# A nanobody against a Nocardia recombinase-domain protein

The target is a protein from Nocardia cyriacigeorgica annotated as containing a resolvase/invertase-type recombinase catalytic domain. The sequence used here may be just one domain of it. The site is a stretch of helical surface with adjoining loops, and the binder is a 118-residue nanobody.

Target sequence: MIPSHFENSILHTHPNPPSAARLPRPHAIGYLRADRTTNPGFTHARLRLLAIAHGYHLTHILTVPGQDPTTDLLRLLRTLTPDTEAILTPDPTHLTDRQTHVLRTFCALHTGGDLHPRVHIAR

Starting nanobody: QVQLVQSGGGLVQAGGSLRLSCAASVRDAIIVFFGWYRQAPGKQRELVADILSDGSASYADSGKGRFTISRDNAKNTVYLQMNRLKPEDTAVYYCHAIYNDGRAQHAWGQGTQVTVSS

In silico complex, binder last:
Amino acid sequence: MIPSHFENSILHTHPNPPSAARLPRPHAIGYLRADRTTNPGFTHARLRLLAIAHGYHLTHILTVPGQDPTTDLLRLLRTLTPDTEAILTPDPTHLTDRQTHVLRTFCALHTGGDLHPRVHIAR
Amino acid sequence: QVQLVQSGGGLVQAGGSLRLSCAASVRDAIIVFFGWYRQAPGKQRELVADILSDGSASYADSGKGRFTISRDNAKNTVYLQMNRLKPEDTAVYYCHAIYNDGRAQHAWGQGTQVTVSS
């Protein structure tokens, strides 16, 4: 309709409605090593099902070569956002202990069926 | 809430060296990751090098063997030593950090111009 009078003249009677359809889902990133993955299609499907089972929005799956753990970790870290709450892997062999330690300061890890909660770092 | 303050750019002749610095203004956060990116006119921003808190680093091929990333954790400062500079290294260089304030957060510096003349 023609704004015959601008909404400002009806102060405080026109609040922006909240986004209310449903609660936002926490985000997860799938992570797997190519050198530990024999069936990528099956593995991707398993990660998507794991995300659904735990109520995550799976934003993407990052596949790394697996021969350089430092480079692989840095690639994953660059994809983290404030909404990332979990990393999902097919099983524990896709992450080294060092990678696990670093990543748990940011988010939880699901390595197959096992959950490793986020660890807060004391100051 | 972390702010990154960059310094150390400028004009240099080919074959020369520059050291870029980027200091993070933090009080109660740990910078887990620093990275350097660059963007030449008309090109996409590209990764140059990055480094974790334990000093583990990785390098893009374009600067491997010529560039060295390092960090001083006590000062929350990251450096990029660039040696044997070429005209194709001319770009705006950006500092990047990932830190933990309860969630993964990203911070970017304002950029510094590096110009390499032949």

Residues are numbered sequentially along each chain, not by an antibody scheme. On the target, one helical segment presents L73, L74, L77 and R78, and another presents R98, V102, T105 and F106. Loops contribute L80, P82, R118, I121 and R123.

All structures and binding effects here are model predictions, and experiments might show something different. Each design mutates the incumbent, the best nanobody so far, and is compared with it.

## The hydrophobic patch

L52F, in CDR2, ranks lower than the starting nanobody. The original leucine rests against the target's L73 and L74, while the phenylalanine variant cannot be placed on the target with confidence. A rigid ring may fit these leucines less well than a smaller, more adaptable side chain does.

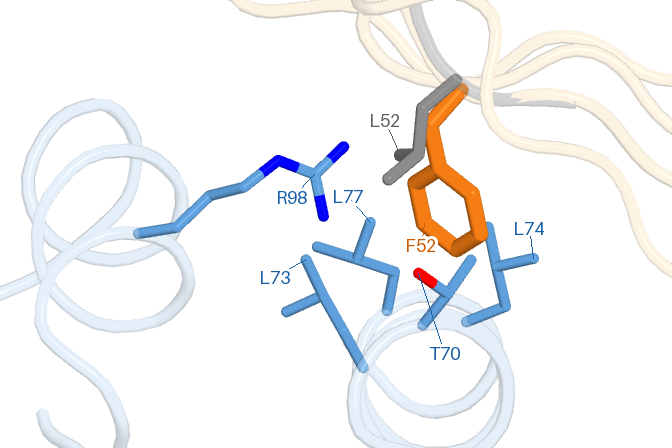
L52F laid onto the earlier pose near target L73, L74 and L77, with the old side chain gray, the new one orange and target residues blue. Each close-up shows one of several predicted models, with close polar atoms joined by dashes; the text goes by what most predictions agree on, which may be fewer bonds.

I98W, in CDR3, underperforms in silico. The isoleucine lies against target L77 and F106, and with tryptophan the model finds no reliable binding arrangement. Both residues are hydrophobic, so the likelier difficulty is the size and shape of the indole.

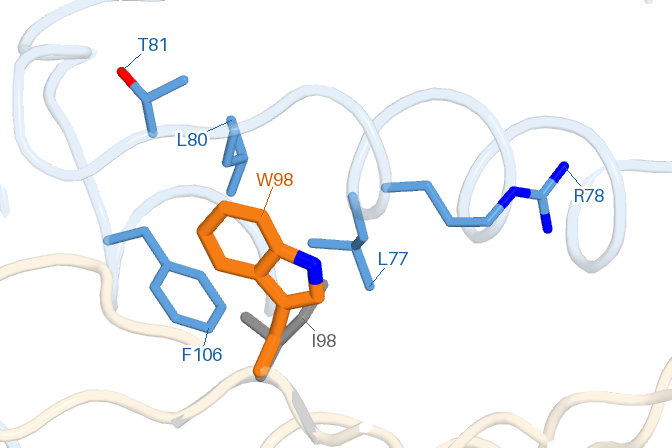
I98W superimposed on the earlier pose, beside target L77, R78 and F106.

With A104R, predicted affinity is much lower. This CDR3 alanine sets its methyl group against target L80 and F106. The arginine variant has no dependable pose, plausibly because a long, charged side chain is hard to accommodate among those nonpolar neighbors.

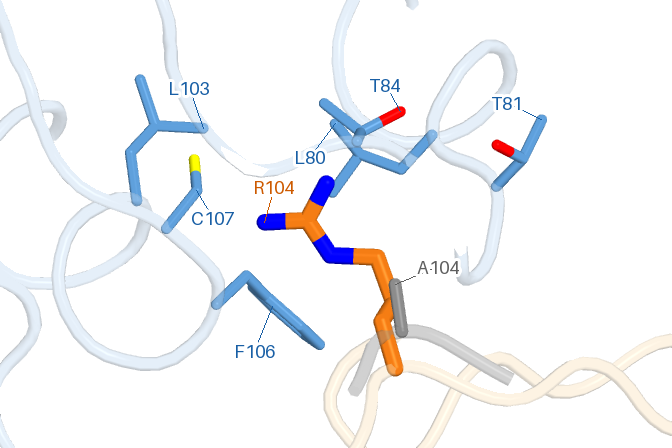
A104R overlaid on the earlier pose, with target L80, L103 and F106.

V32F ranks lower. The valine, in CDR1, contacts target F106, and a phenylalanine could in principle stack with that ring. Yet the modelled complex becomes uncertain, which suggests there is too little room for it. The starting nanobody remains the incumbent.

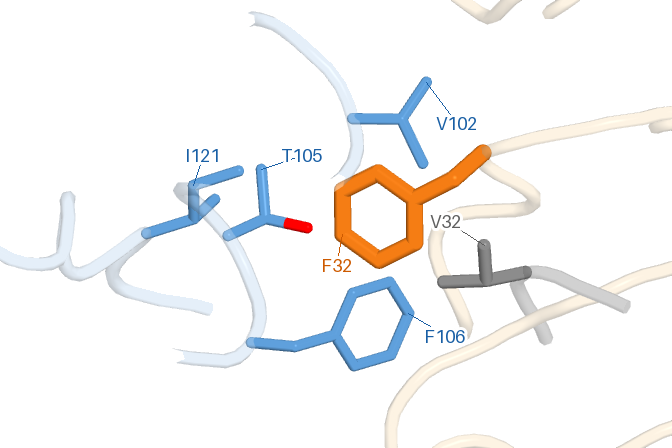
V32F with target V102, T105 and F106.

## The rim, from R123 to R98

I30T leaves predicted affinity about the same and is not kept. In CDR1, the isoleucine leans on target I121 and R123, whereas the smaller, more polar threonine only grazes them. That contact apparently contributes little.

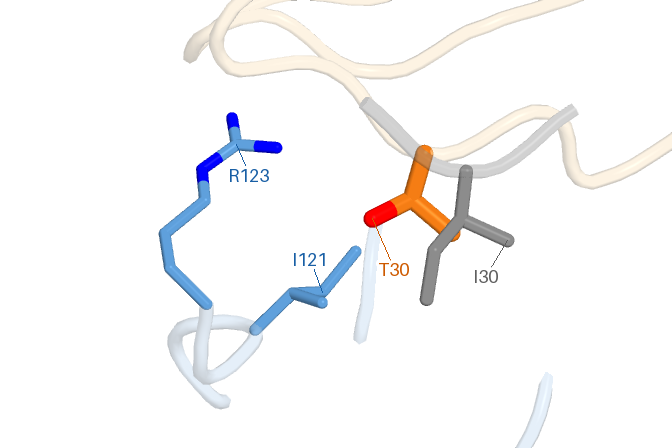
I30T next to target I121 and R123.

The CDR3 mutation N100Y underperforms the incumbent in silico. The asparagine hydrogen-bonds to the backbone of target T105 while lying against F106. Tyrosine leaves the binding mode unresolved. Its hydroxyl sits much farther from the main chain than the asparagine's amide, so it probably cannot make the same short-range bond.

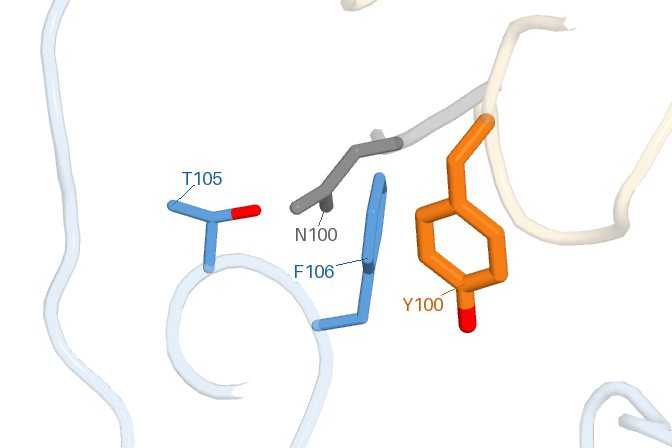
N100Y alongside target T105 and F106.

S56G ranks higher and becomes the incumbent. The CDR2 serine hydrogen-bonds to target R98, while glycine has only faint contact with T70, L74 and R98. The contacts alone do not explain a gain from giving up a hydrogen bond. Glycine may let the loop settle more comfortably, and an exposed bond that competes with water can be worth little.

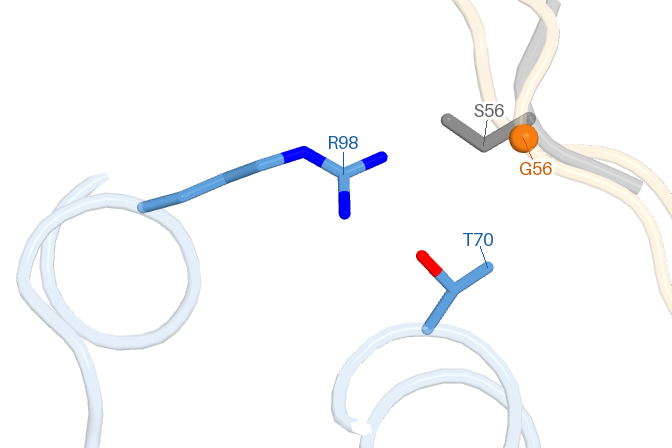
S56G near target T70 and R98.

## CDR3 and the neighboring loops

Combining I30V with R103Y gives much lower predicted affinity. In the incumbent, I30 contacts target I121, and R103 in CDR3 lies along target P82 and forms a salt bridge with D83. The variant yields no trustworthy pose. Since position 30 tolerates threonine, losing the arginine is the more likely cause, although neither mutation is tested alone.

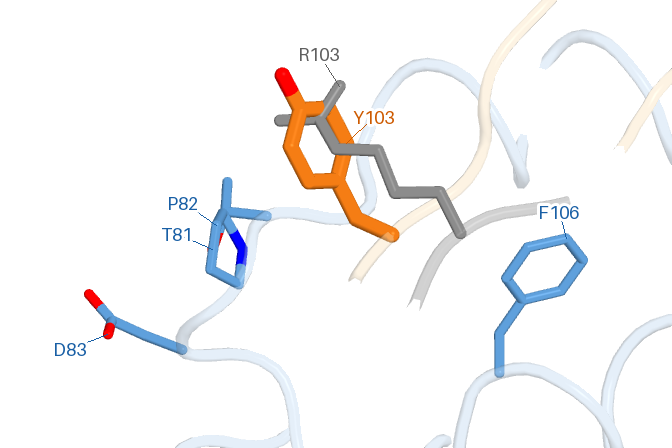
R103Y with target T81, P82 and D83.

G56S together with D101S ranks far lower. The restored serine hydrogen-bonds to target R98 again, and position 101 in CDR3 goes from brushing R123 to having no lasting contact. The nanobody also moves: its F33, L47 and D50 pick up target T70, while F33 leaves L77 and R78, and D50 leaves L74. Undoing S56G presumably accounts for some of the loss. D101 may help shape its loop, but the two effects cannot be separated here.

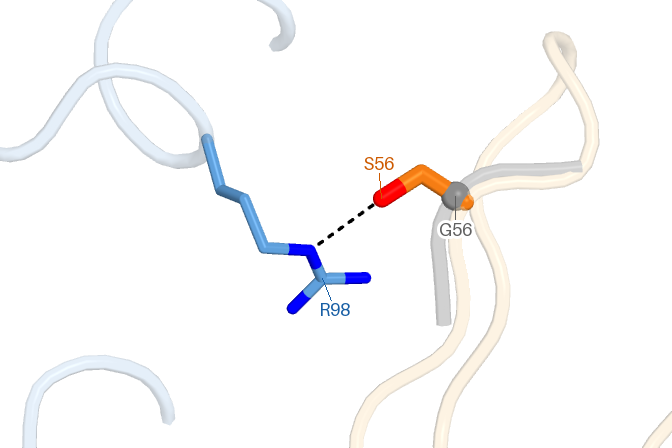
G56S beside target R98, with the earlier binder laid onto the new pose.

The CDR3 pair I98R and R103G underperforms by a wide margin in silico. It puts a charge where isoleucine meets target L77 and F106, and removes the side chain that reaches P82 and D83. No convincing complex emerges. Either change could be responsible, and the incumbent still carries only S56G.

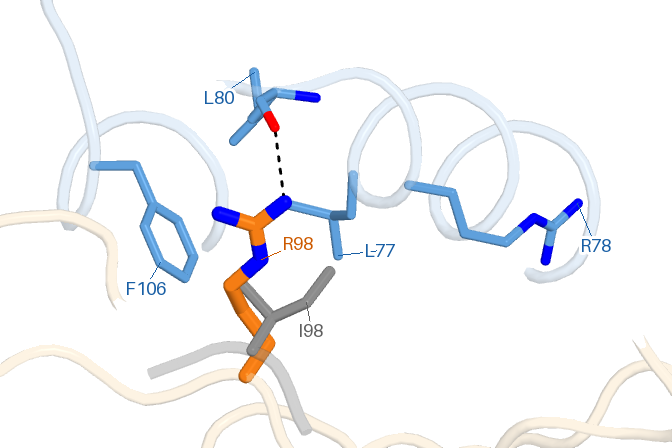
I98R among target L77, R78, L80 and F106.

## Along the L74 and R78 helix

F33Q with Q105S ranks far higher, and both mutations join S56G in the new incumbent. The CDR1 phenylalanine lies across target L74, L77 and R78. Glutamine keeps contact with the two leucines and adds a hydrogen bond to the backbone of L74. In CDR3, position 105 only skims target P82 both before and after.

Elsewhere, the nanobody's S58 gains a hydrogen bond to target T71, and its I98 trades contact with F106 for R78. A slimmer side chain with a polar tip may let the nanobody seat better on this helix. The contacts point toward F33Q, but no design separates it from Q105S.

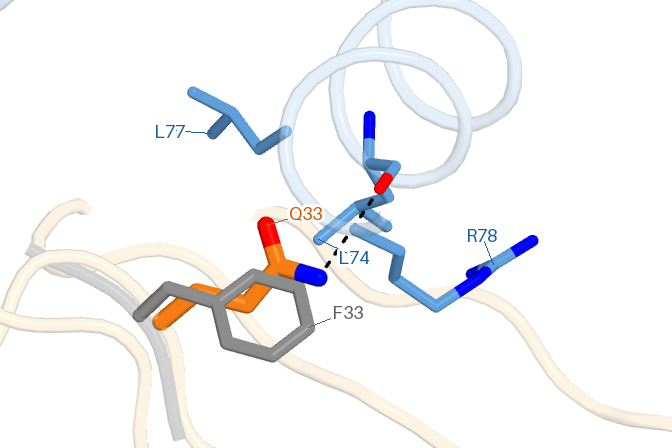
F33Q against target L74, L77 and R78.

D50S and D54W, both in CDR2, together rank about level with the incumbent and are not carried forward. Serine keeps the contact with target L74 and replaces the salt bridge to R78 with a hydrogen bond. Tryptophan gives up the aspartate's salt bridge to R98 and instead lies against L73, R98 and V102.

Meanwhile, the nanobody's Q33 gains a hydrogen bond to R78 but loses L77, and its I30 loses I121. The salt bridges therefore seem replaceable when other contacts compensate, though one mutation could be masking the cost of the other.

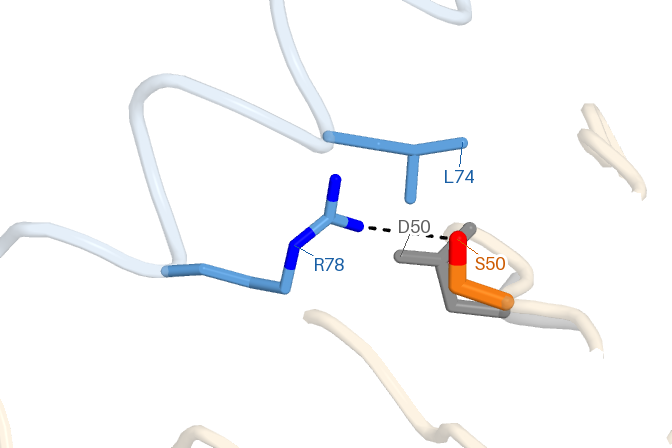
D50S with target L74 and R78.

## Across the three CDRs

For V26R with N100A, predicted affinity is far lower. Position 26, in CDR1, makes no persistent target contact as either residue. Alanine at 100 loses the hydrogen bond to the T105 backbone and hardly reaches F106. The nanobody slides, with its V32 and Q33 moving onto target V102 and Q33 abandoning L74 and L77. Together with N100Y, this suggests that the asparagine helps hold the binder in register, although a role for V26R cannot be excluded.

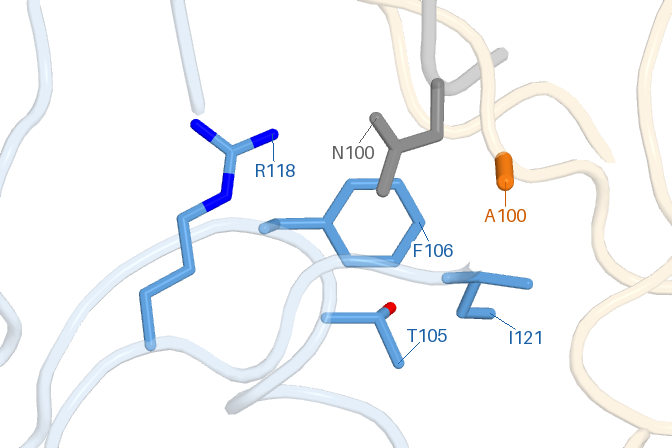
N100A near target T105, F106 and R118.

L52I plus I98F ranks much lower. In the incumbent, L52 contacts target L73 and L74, and I98 contacts L77 and R78. The model cannot settle on a placement for the variant. Both replacements are hydrophobic, but one moves a branch point and the other adds a ring. Blame cannot be assigned, though the result fits the idea that these positions are sensitive to shape.

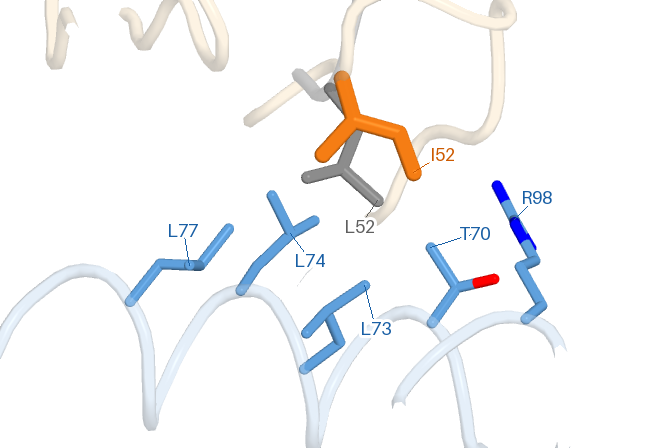
L52I with target L73, L74 and L77.

A29E performs about the same in silico, so the incumbent stands. Neither the CDR1 alanine nor the glutamate engages the target consistently. The added negative charge forms no stable salt bridge with target R123.

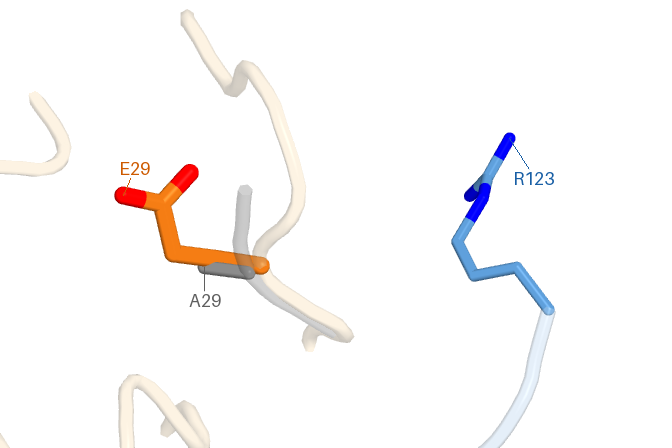
A29E shown with target R123.

D50L on its own makes predicted affinity much lower. The aspartate contacts target L74 and pairs with R78, whereas leucine ends up against R98 in a displaced complex. The nanobody's V32 moves onto V102 and T105, its Y37 reaches T70, and its Q33 loses L74 and L77. Serine at position 50, tried alongside D54W, could still hydrogen-bond to R78. The likely requirement is therefore a small polar partner for that arginine, not necessarily a charged one.

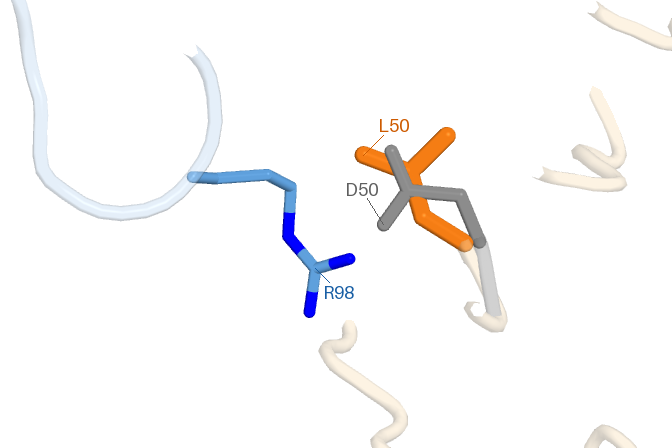
D50L and target R98, with the earlier binder superimposed on the new pose.

V26P ranks about the same and is not adopted. Like the valine, proline stays out of regular contact with the target. The nanobody's N100 gains a hydrogen bond to target R118 and its I30 loses I121, with no clear net effect.

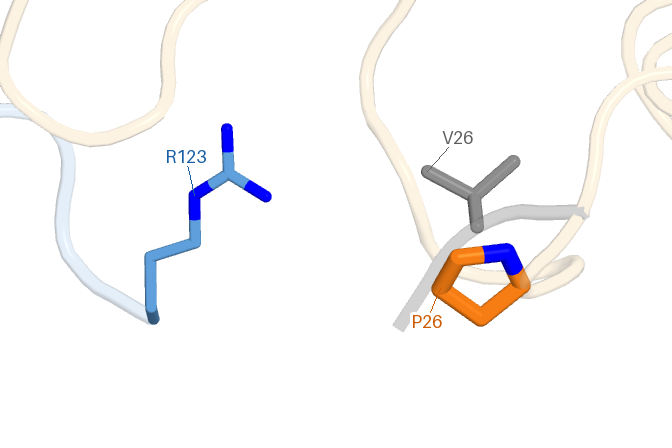
V26P shown with target R123.

## What the target wants from a binder

The best design carries F33Q, S56G and Q105S. It ranks far higher than the starting nanobody, and its interface is predicted with confidence.

Final nanobody: QVQLVQSGGGLVQAGGSLRLSCAASVRDAIIVQFGWYRQAPGKQRELVADILSDGGASYADSGKGRFTISRDNAKNTVYLQMNRLKPEDTAVYYCHAIYNDGRASHAWGQGTQVTVSS

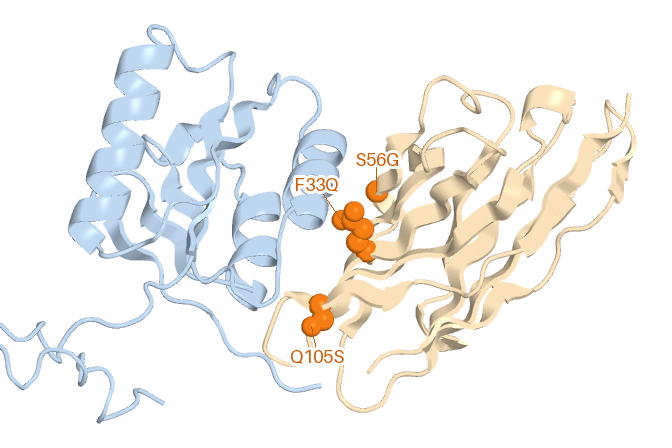
The whole final complex, with the target pale blue, the binder pale orange and side chains that differ from the start as orange spheres.

The predictions favor compact aliphatic side chains on the target's hydrophobic patch: binder L52 against L73 and L74, I98 against L77 and R78, V32 against F106, and A104 against L80 and F106. Aromatic replacements at 32, 52 and 98 rank lower, as does arginine at 104, so added bulk or charge is best avoided there.

Around that patch, the predictions favor well-placed polar groups. Binder Q33 bonds to the backbone of target L74, in a design that also carries S105, and binder N100 bonds to the backbone of T105. Position 50 appears to need a polar partner for target R78, with leucine a poor choice. Binder R103, beside target P82, looks worth keeping, though it is only ever changed in pairs. The final model also has hydrogen bonds from binder S58 to target T71, from the G102 backbone to R118, and from H106 to the L80 backbone, none tested by direct mutation.

Glycine is preferred to serine at 56, and position 54 can meet target R98 with aspartate or, alongside D50S, tryptophan. Single mutations at 26, 29 and 30 make little predicted difference, so that end of CDR1 appears to offer the most freedom.